# Shaping a minibinder against a redoxin domain

A tryptophan, with its broad indole ring, sits on a helix near the end of our target, a redoxin domain-containing protein from Chloroflexota. Facing it is a 91-residue minibinder. Every structure and every effect on binding that we discuss comes from computation, not experiment.

Here is the target: MELTPKLPLHKIVPLFTLPDKHGEPLNLAKQRGRNHLALLIFGPDIQPRAYLQELAASAEAWKQLPARGLVVVPDEDSAGALGSLPFSVLIDGAGRVRNQFLPAGAVAGVFALDRYGDLYHQWLVSNAAALPSATEIDGWLQAISMQCSI

And here is the starting binder: SIIYALSKAALKGDKEAFELLKKESKVKKADLFIYAAFGWQAQPAGNLELALFLYQALVENYKKSDDKKRYKKVAKKAKEMIKEVKEEMKQ

Co-folded model of the target and the binder:
């Protein structure tokens, strides 16, 4: 099934503020300027733990670009089930953020952003098997980092 | 995008997809970052022929692009990567 993107490429993605599992707010706009982002948004109909553990091995390599991962999950129980990860984990309890980013039929999305929040690529998936590999995400973050001059 | 699908298949070793990619990259418009993203996957995997092609296709499509400002830096980097891939191929 083909999923129709809500967000245009090469535009700044919607901004948001969400709490982490300790209740501390993280504002996406305040993340701008330094790190490119792999923004990973999961709805309630997918279990992301195994996938995110596989991606965790890439976190150190992403720092060198520089880039980081930002994970959005639907509730506190989902965040708790992830355990320790080298990514910021945010809770979208009201579902407003995932409704802005994910089209109907998508259970998750992965968004490759530059350090200013511009969207370079998105993977929209209806099942876990369709999630992008760490290598595929790496390729896009590398392509984005090539835009940076020192 | 057909360029994205063909590049992904070529990266997995589909030789027919690679031949189609060579043809379609000349006539189909695509986001040029696709060529860079797959070049960055092909090169470290040792698929140097595909990496070289992808970077070359990026540069050639950049010359025809209506959006040169968007792609200027990645095209410059692709030219550098072409040189690096050619050196790797001699090894």
């Amino acid at each position: 099934m083909e999923l129709t993107p809500k967000l245009p490429l090469h535009k700044i993605v919607p901004l948001f503020t969400l709490p982490d599992k300790h209740g501390e707010p993280l504002n996406l706009a305040k993340q701008r300027g330094r790190n490119h982002l792999a923004l990973l948004i999961f709805g309630p109909d997918i279990q992301p733990r195994a996938y995110l553990q596989e991606l965790a091995a890439s976190a150190e390599a992403w720092k060198q670009l520089p880039a980081r991962g930002l994970v959005v999950v639907p509730d506190e129980d989902s965040a708790g089930a992830l355990g320790s990860l080298p990514f910021s984990v945010l809770i979208d309890g009201a579902g407003r953020v995932r409704n802005q980013f994910l089209p109907a039929g998508a259970v998750a999305g992965v968004f490759a952003l530059d350090r200013y929040g511009d969207l370079y690529h998105q993977w929209l998936v209806s099942n876990a098997a369709a999630l992008p590999s760490a290598t595929e995400i790496d390729g896009w973050l590398q392509a984005i980092s090539m835009q940076c001059s020192i | 995008s057909i360029i994205y699908a063909l590049s992904k298949a070529a990266l997995k070793g589909d030789k027919e997809a690679f031949e189609l990619l060579k043809k379609e990259s000349k006539v189909k418009k695509a986001d040029l970052f696709i060529y860079a993203a797959f070049g960055w996957q092909a090169q470290p995997a040792g698929n140097l022929e595909l990496a070289l092609f992808l970077y070359q296709a990026l540069v050639e499509n950049y010359k025809k692009s209506d959006d040169k400002k968007r792609y200027k830096k990645v095209a410059k980097k692709a030219k550098e990567m072409i040189k690096e891939v050619k050196e790797e191929m001699k090894q």

That tryptophan is the target's Trp140. The binder lays its third helix across it, while its fifth helix reaches the target's Met146 and Gln147. We compare each candidate with the running best, initially this starting design.

## 1. Glu16Lys

We begin with Glu16Lys, and predicted affinity stays about the same. Neither side chain makes steady contact with the target from the binder's second helix, which probably explains why reversing the charge matters so little. We keep glutamate.

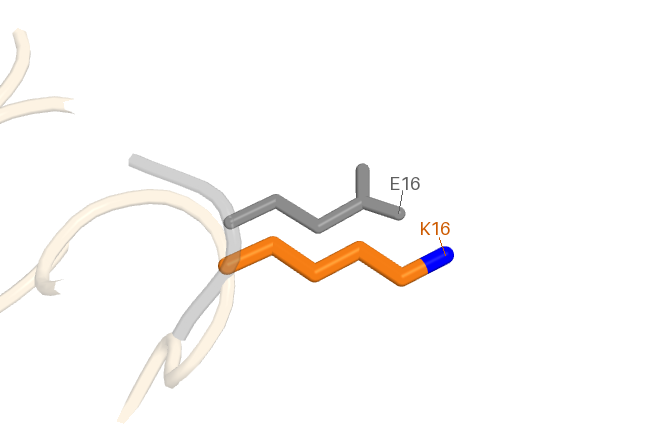
Glu16Lys has no target residue near enough to draw; in these close-ups, old side chains are gray, new ones orange and target residues blue. These views use one predicted model apiece and draw its polar contacts as dashes; a bond that most other predictions lack is treated as absent in the text.

## 2. Phe33Thr

With Phe33Thr, the modelled interaction gets weaker. Phenylalanine, on the third helix, nestles against the target's His10, Tyr120, Trp140 and Gln147. Threonine yields no reliable pose, plausibly because it is too small to fill this aromatic niche. Phenylalanine stays.

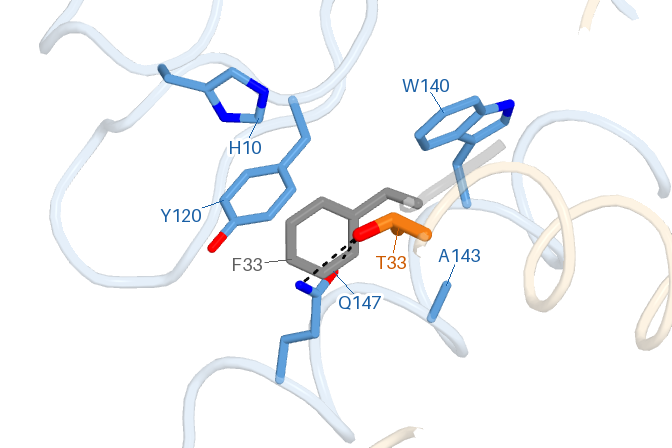
Phe33Thr beside the target's His10, Tyr120, Trp140 and Gln147.

## 3. Ala37Val

Ala37Val leaves predicted binding essentially unchanged. One helical turn beyond the binder's Phe33, alanine rests on the target's Trp140. Valine also reaches Gly139, but Phe33 loses touch with the target's His10, so the differences may cancel. We retain alanine.

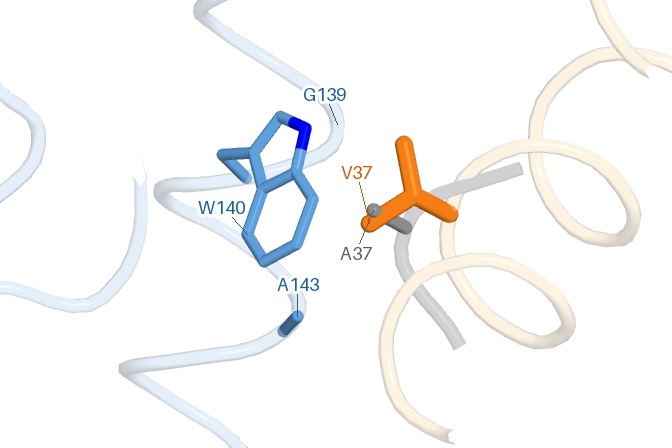
Ala37Val with the target's Gly139, Trp140 and Ala143.

## 4. Ala37Glu

Ala37Glu brings a predicted loss and is set aside. The complex cannot be modelled confidently, so we can only infer the cause: a carboxylate may be poorly accommodated against the target's Trp140, close to its acidic Glu136.

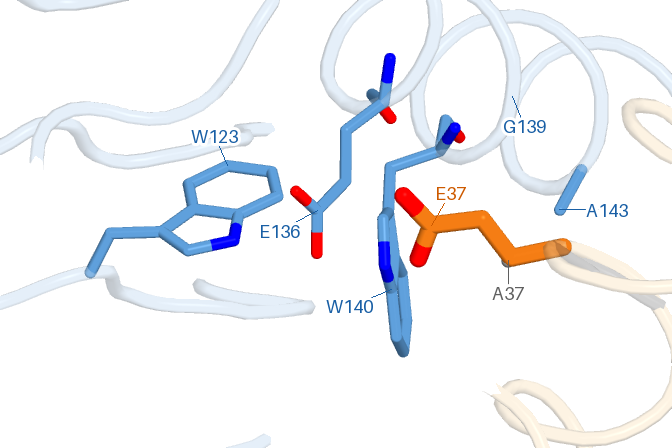
Ala37Glu, overlaid on the earlier design's pose, near the target's Glu136, Gly139 and Trp140.

## 5. Ala37Glu+Arg70Val

The pair Ala37Glu+Arg70Val is expected to give a weaker binder, again without a dependable pose. Arginine, on the fifth helix, hydrogen-bonds to the target's His10, which valine's side chain cannot do. But the glutamate is unfavorable alone, so we cannot tell what valine contributes. Neither is kept.

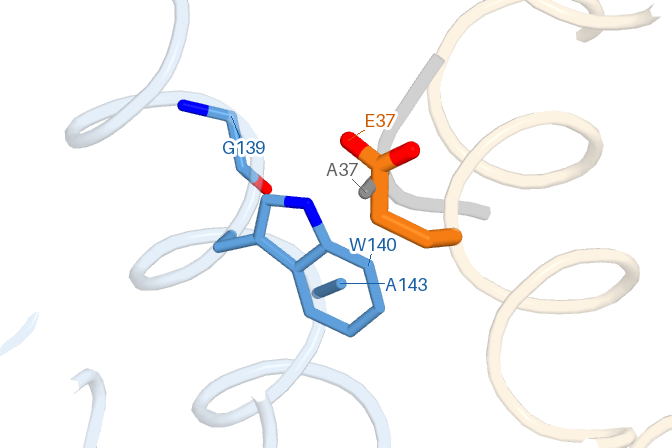
Ala37Glu, from the paired mutations, beside the target's Gly139, Trp140 and Ala143.

## 6. Gln41Leu

For Gln41Leu, the predicted effect is neutral. Glutamine, further along the third helix, lies against the target's Thr135. Leucine adds Gly139, while the binder's Arg70 loses a backbone hydrogen bond with the target's Gln147. Extra hydrophobic contact here seems to buy little, and the starting design remains the running best.

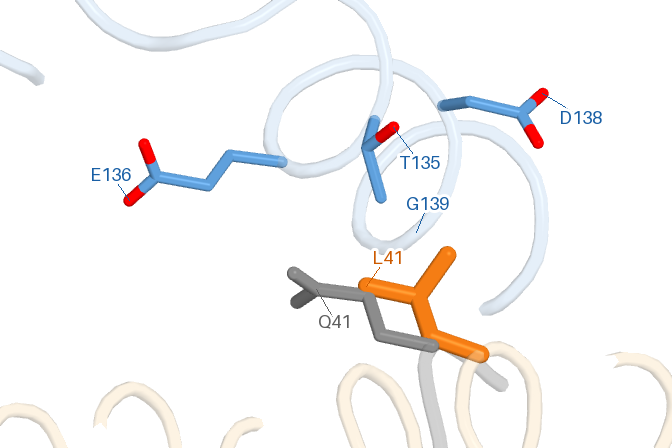
Gln41Leu near the target's Thr135, Glu136, Asp138 and Gly139.

## 7. Ala30Pro+Val74Leu

With Ala30Pro+Val74Leu, predicted affinity increases, and both mutations enter the running best. Position 30, in a binder loop, has no steady target contact before or after. On the fifth helix, Val74 has a backbone hydrogen bond with the target's Gln147, whereas leucine only grazes Ala143 and Gln147. The contacts do not explain the gain. Proline may stiffen the loop, but we cannot credit either mutation separately.

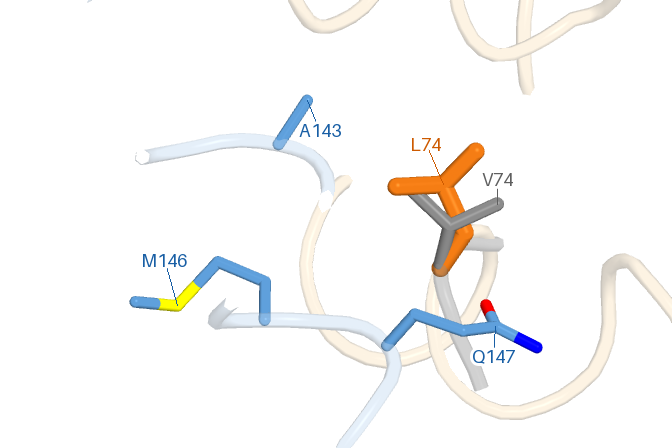
Val74Leu facing the target's Ala143, Met146 and Gln147.

## 8. Gln41Arg

Gln41Arg makes the modelled interaction stronger, and we carry it forward. Glutamine touches the target's Thr135 and Glu136; arginine lies along Thr135 and Gly139 and forms a salt bridge with Asp138. Since leucine also reaches Gly139 without benefit, the positive charge is the likelier advantage on this acidic stretch.

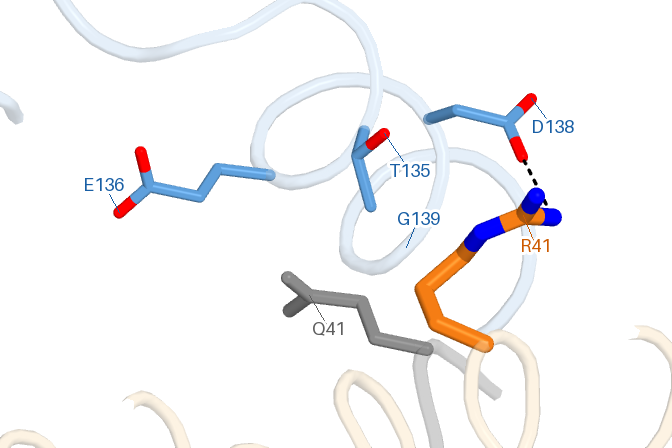
Gln41Arg with the target's Thr135, Glu136, Asp138 and Gly139.

## 9. Trp40Ile

Next, Trp40Ile gives a predicted gain and joins the running best. Both side chains, on the third helix, contact the target's Gln142, Ala143 and Met146, so the compact isoleucine may simply fit more comfortably. Notice that the binder's Arg41 now leans on the target's Glu136 and gives up its salt bridge, so that particular pairing appears dispensable.

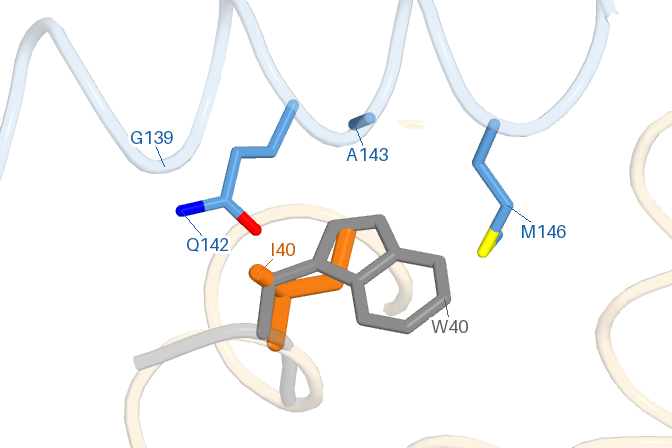
Trp40Ile against the target's Gln142, Ala143 and Met146.

## 10. Ala36Trp

With Ala36Trp, predicted affinity decreases. Alanine, on the third helix, just brushes the target's Ala143 and Met146. Tryptophan presses on both and hydrogen-bonds to the Ala143 backbone. Yet despite further new contacts nearby, the binder's Ile34, Arg41 and Lys77 lose their packing against the target's Trp140, Glu136 and Met146, respectively. The bulky ring may shift the whole interface, and we keep alanine.

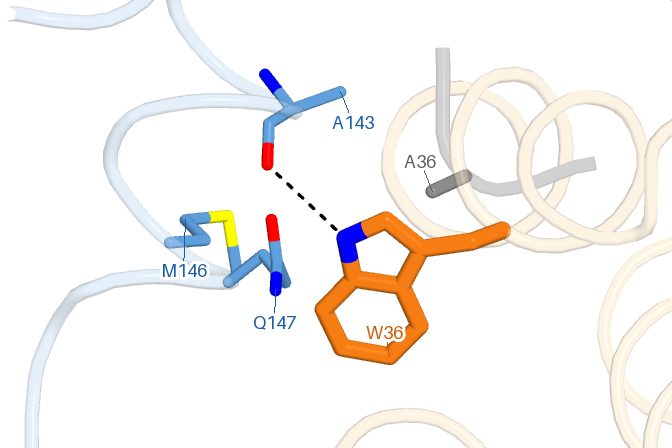
Ala36Trp beside the target's Ala143, Met146 and Gln147.

## 11. Phe33Leu

Phe33Leu is expected to be a much weaker binder. Leucine still meets the target's Tyr120, Trp140, Ala143 and Gln147, but misses His10. On the binder's first helix, Tyr4 loses its hydrogen bond to the target's Trp123, and Lys8 its salt bridge to Glu136. Taken with threonine, this suggests the niche needs a broad, flat ring, so Phe33 remains.

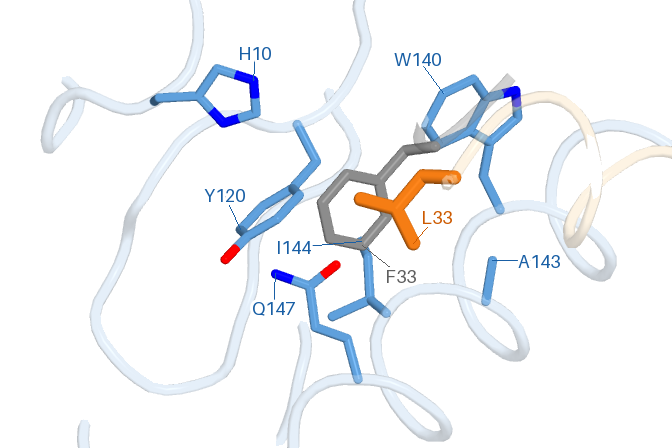
Phe33Leu among the target's His10, Tyr120, Trp140, Ala143 and Gln147.

## 12. Asp31Leu

Asp31Leu produces a large predicted loss and is dropped. From the loop before the third helix, aspartate hydrogen-bonds to the target's His10. Leucine's side chain cannot, which may be why no convincing pose emerges.

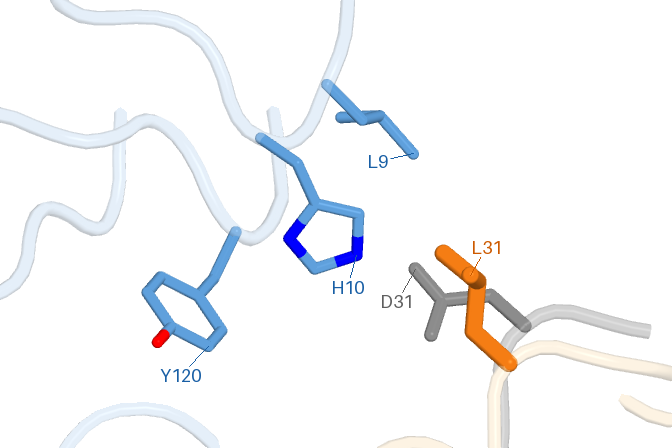
Asp31Leu near the target's Leu9, His10 and Tyr120.

## 13. Leu74Phe

The modelled interaction gets far weaker with Leu74Phe. Leucine sits against the target's Gln147, while phenylalanine leaves us without a trustworthy pose. Perhaps a rigid ring is too bulky for a position that accommodates valine and leucine. Leucine stays.

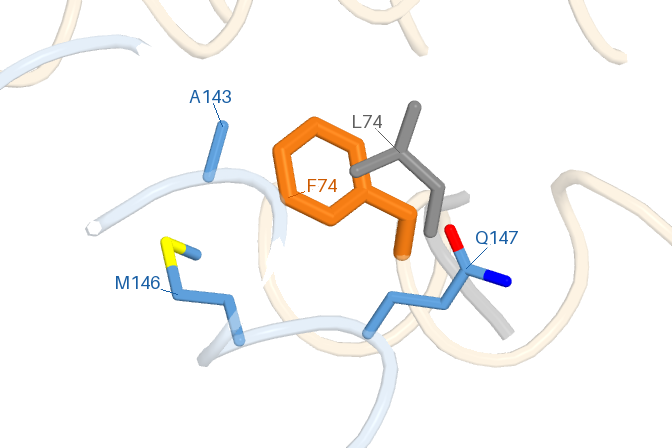
Leu74Phe facing the target's Ala143, Met146 and Gln147.

## 14. Asp31Asn

For Asp31Asn, the predicted effect is negative, though less so than with leucine. Asparagine nearly matches aspartate in shape, yet loses the hydrogen bond to the target's His10 and only skims that residue, Leu9, Tyr120 and Trp140. Both replacements point to the carboxylate itself as important, and we retain it.

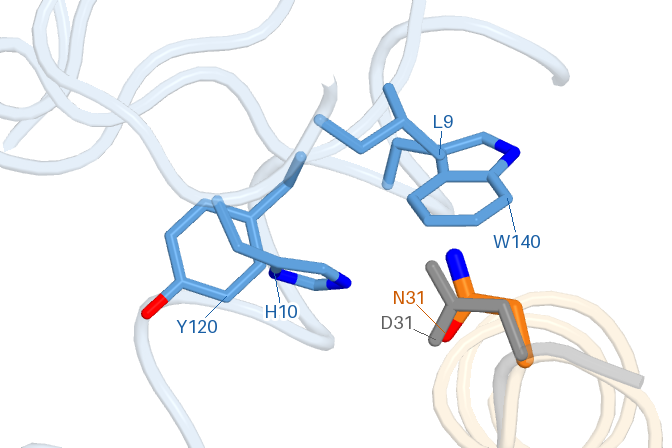
Asp31Asn with the target's Leu9, His10, Tyr120 and Trp140.

## 15. Ala37Tyr

With Ala37Tyr, predicted affinity increases greatly, giving us a new running best. Where alanine touches only the target's Trp140, tyrosine spreads across Glu136, Gly139 and Trp140. The binder's Ala36 and Leu74 also settle against the target's Met146, although Tyr4 and Lys8 lose polar links to the target's Trp123 and Glu136. Glycine has no side chain, so it plausibly leaves a hollow that an uncharged ring fills better than valine or glutamate can.

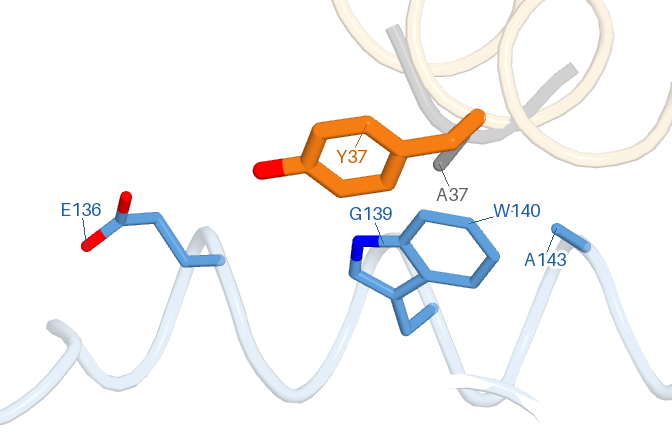
Ala37Tyr over the target's Glu136, Gly139 and Trp140.

## 16. Pro44Lys

The predicted effect of Pro44Lys is positive, and we adopt it. Proline, on the third helix, makes no lasting target contact. Lysine reaches out to form a salt bridge with the target's Asp138 and a hydrogen bond with Gln142. These links likely account for the gain, and removing proline may also steady the helix.

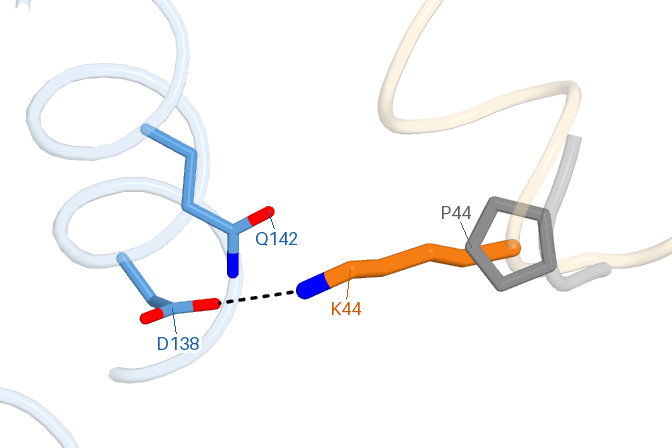
Pro44Lys with the target's Asp138 and Gln142.

## 17. Tyr4Phe+Phe33Tyr

Tyr4Phe+Phe33Tyr makes no appreciable difference to predicted affinity. Either ring at binder position 4 rests on the target's His121. At position 33, tyrosine preserves the contacts with the target's His10, Tyr120, Trp140 and Ala143, and meets Gln147 through a hydrogen bond. Keeping both rings seems sufficient, though opposing effects could be hidden. The running best stands.

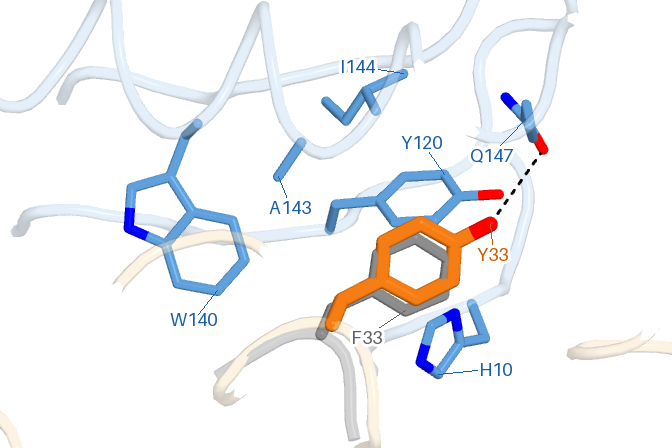
Phe33Tyr among the target's His10, Tyr120, Trp140, Ala143 and Gln147.

## What this target wants

Our best design is candidate 16, carrying Ala30Pro+Ala37Tyr+Trp40Ile+Gln41Arg+Pro44Lys+Val74Leu. It has a confidently modelled interface and is predicted to bind far more strongly than the starting design.

Its sequence is: SIIYALSKAALKGDKEAFELLKKESKVKKPDLFIYAYFGIRAQKAGNLELALFLYQALVENYKKSDDKKRYKKLAKKAKEMIKEVKEEMKQ

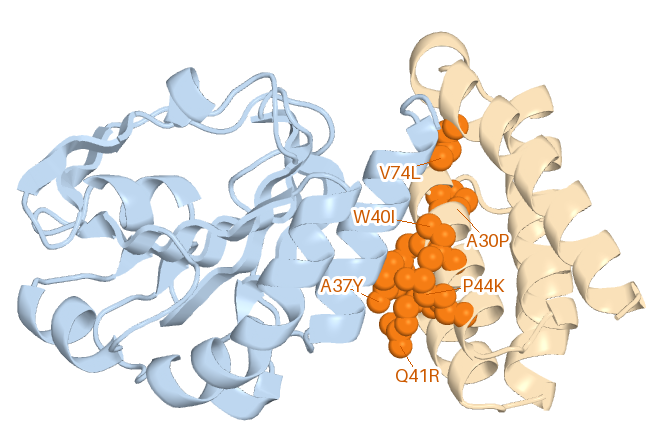
The final complex, with the target pale blue, the binder pale orange and the side chains that differ from the start as orange spheres.

The predictions favor aromatic rings at binder positions 33 and 37, the first between the target's His10, Tyr120 and Trp140, the second covering Gly139 and Trp140. They favor aspartate at binder position 31 to engage the target's His10, and positive side chains at 41 and 44 near its acidic Glu136 and Asp138. Around the target's Ala143 and Met146, they prefer modest aliphatic groups on the binder: alanine at 36, isoleucine at 40 and leucine at 74, the last adopted only together with Pro30.

The same predictions argue against giving up the binder's ring at 33 or its carboxylate at 31, placing a negative charge at 37, or crowding 36 and 74 with large aromatics.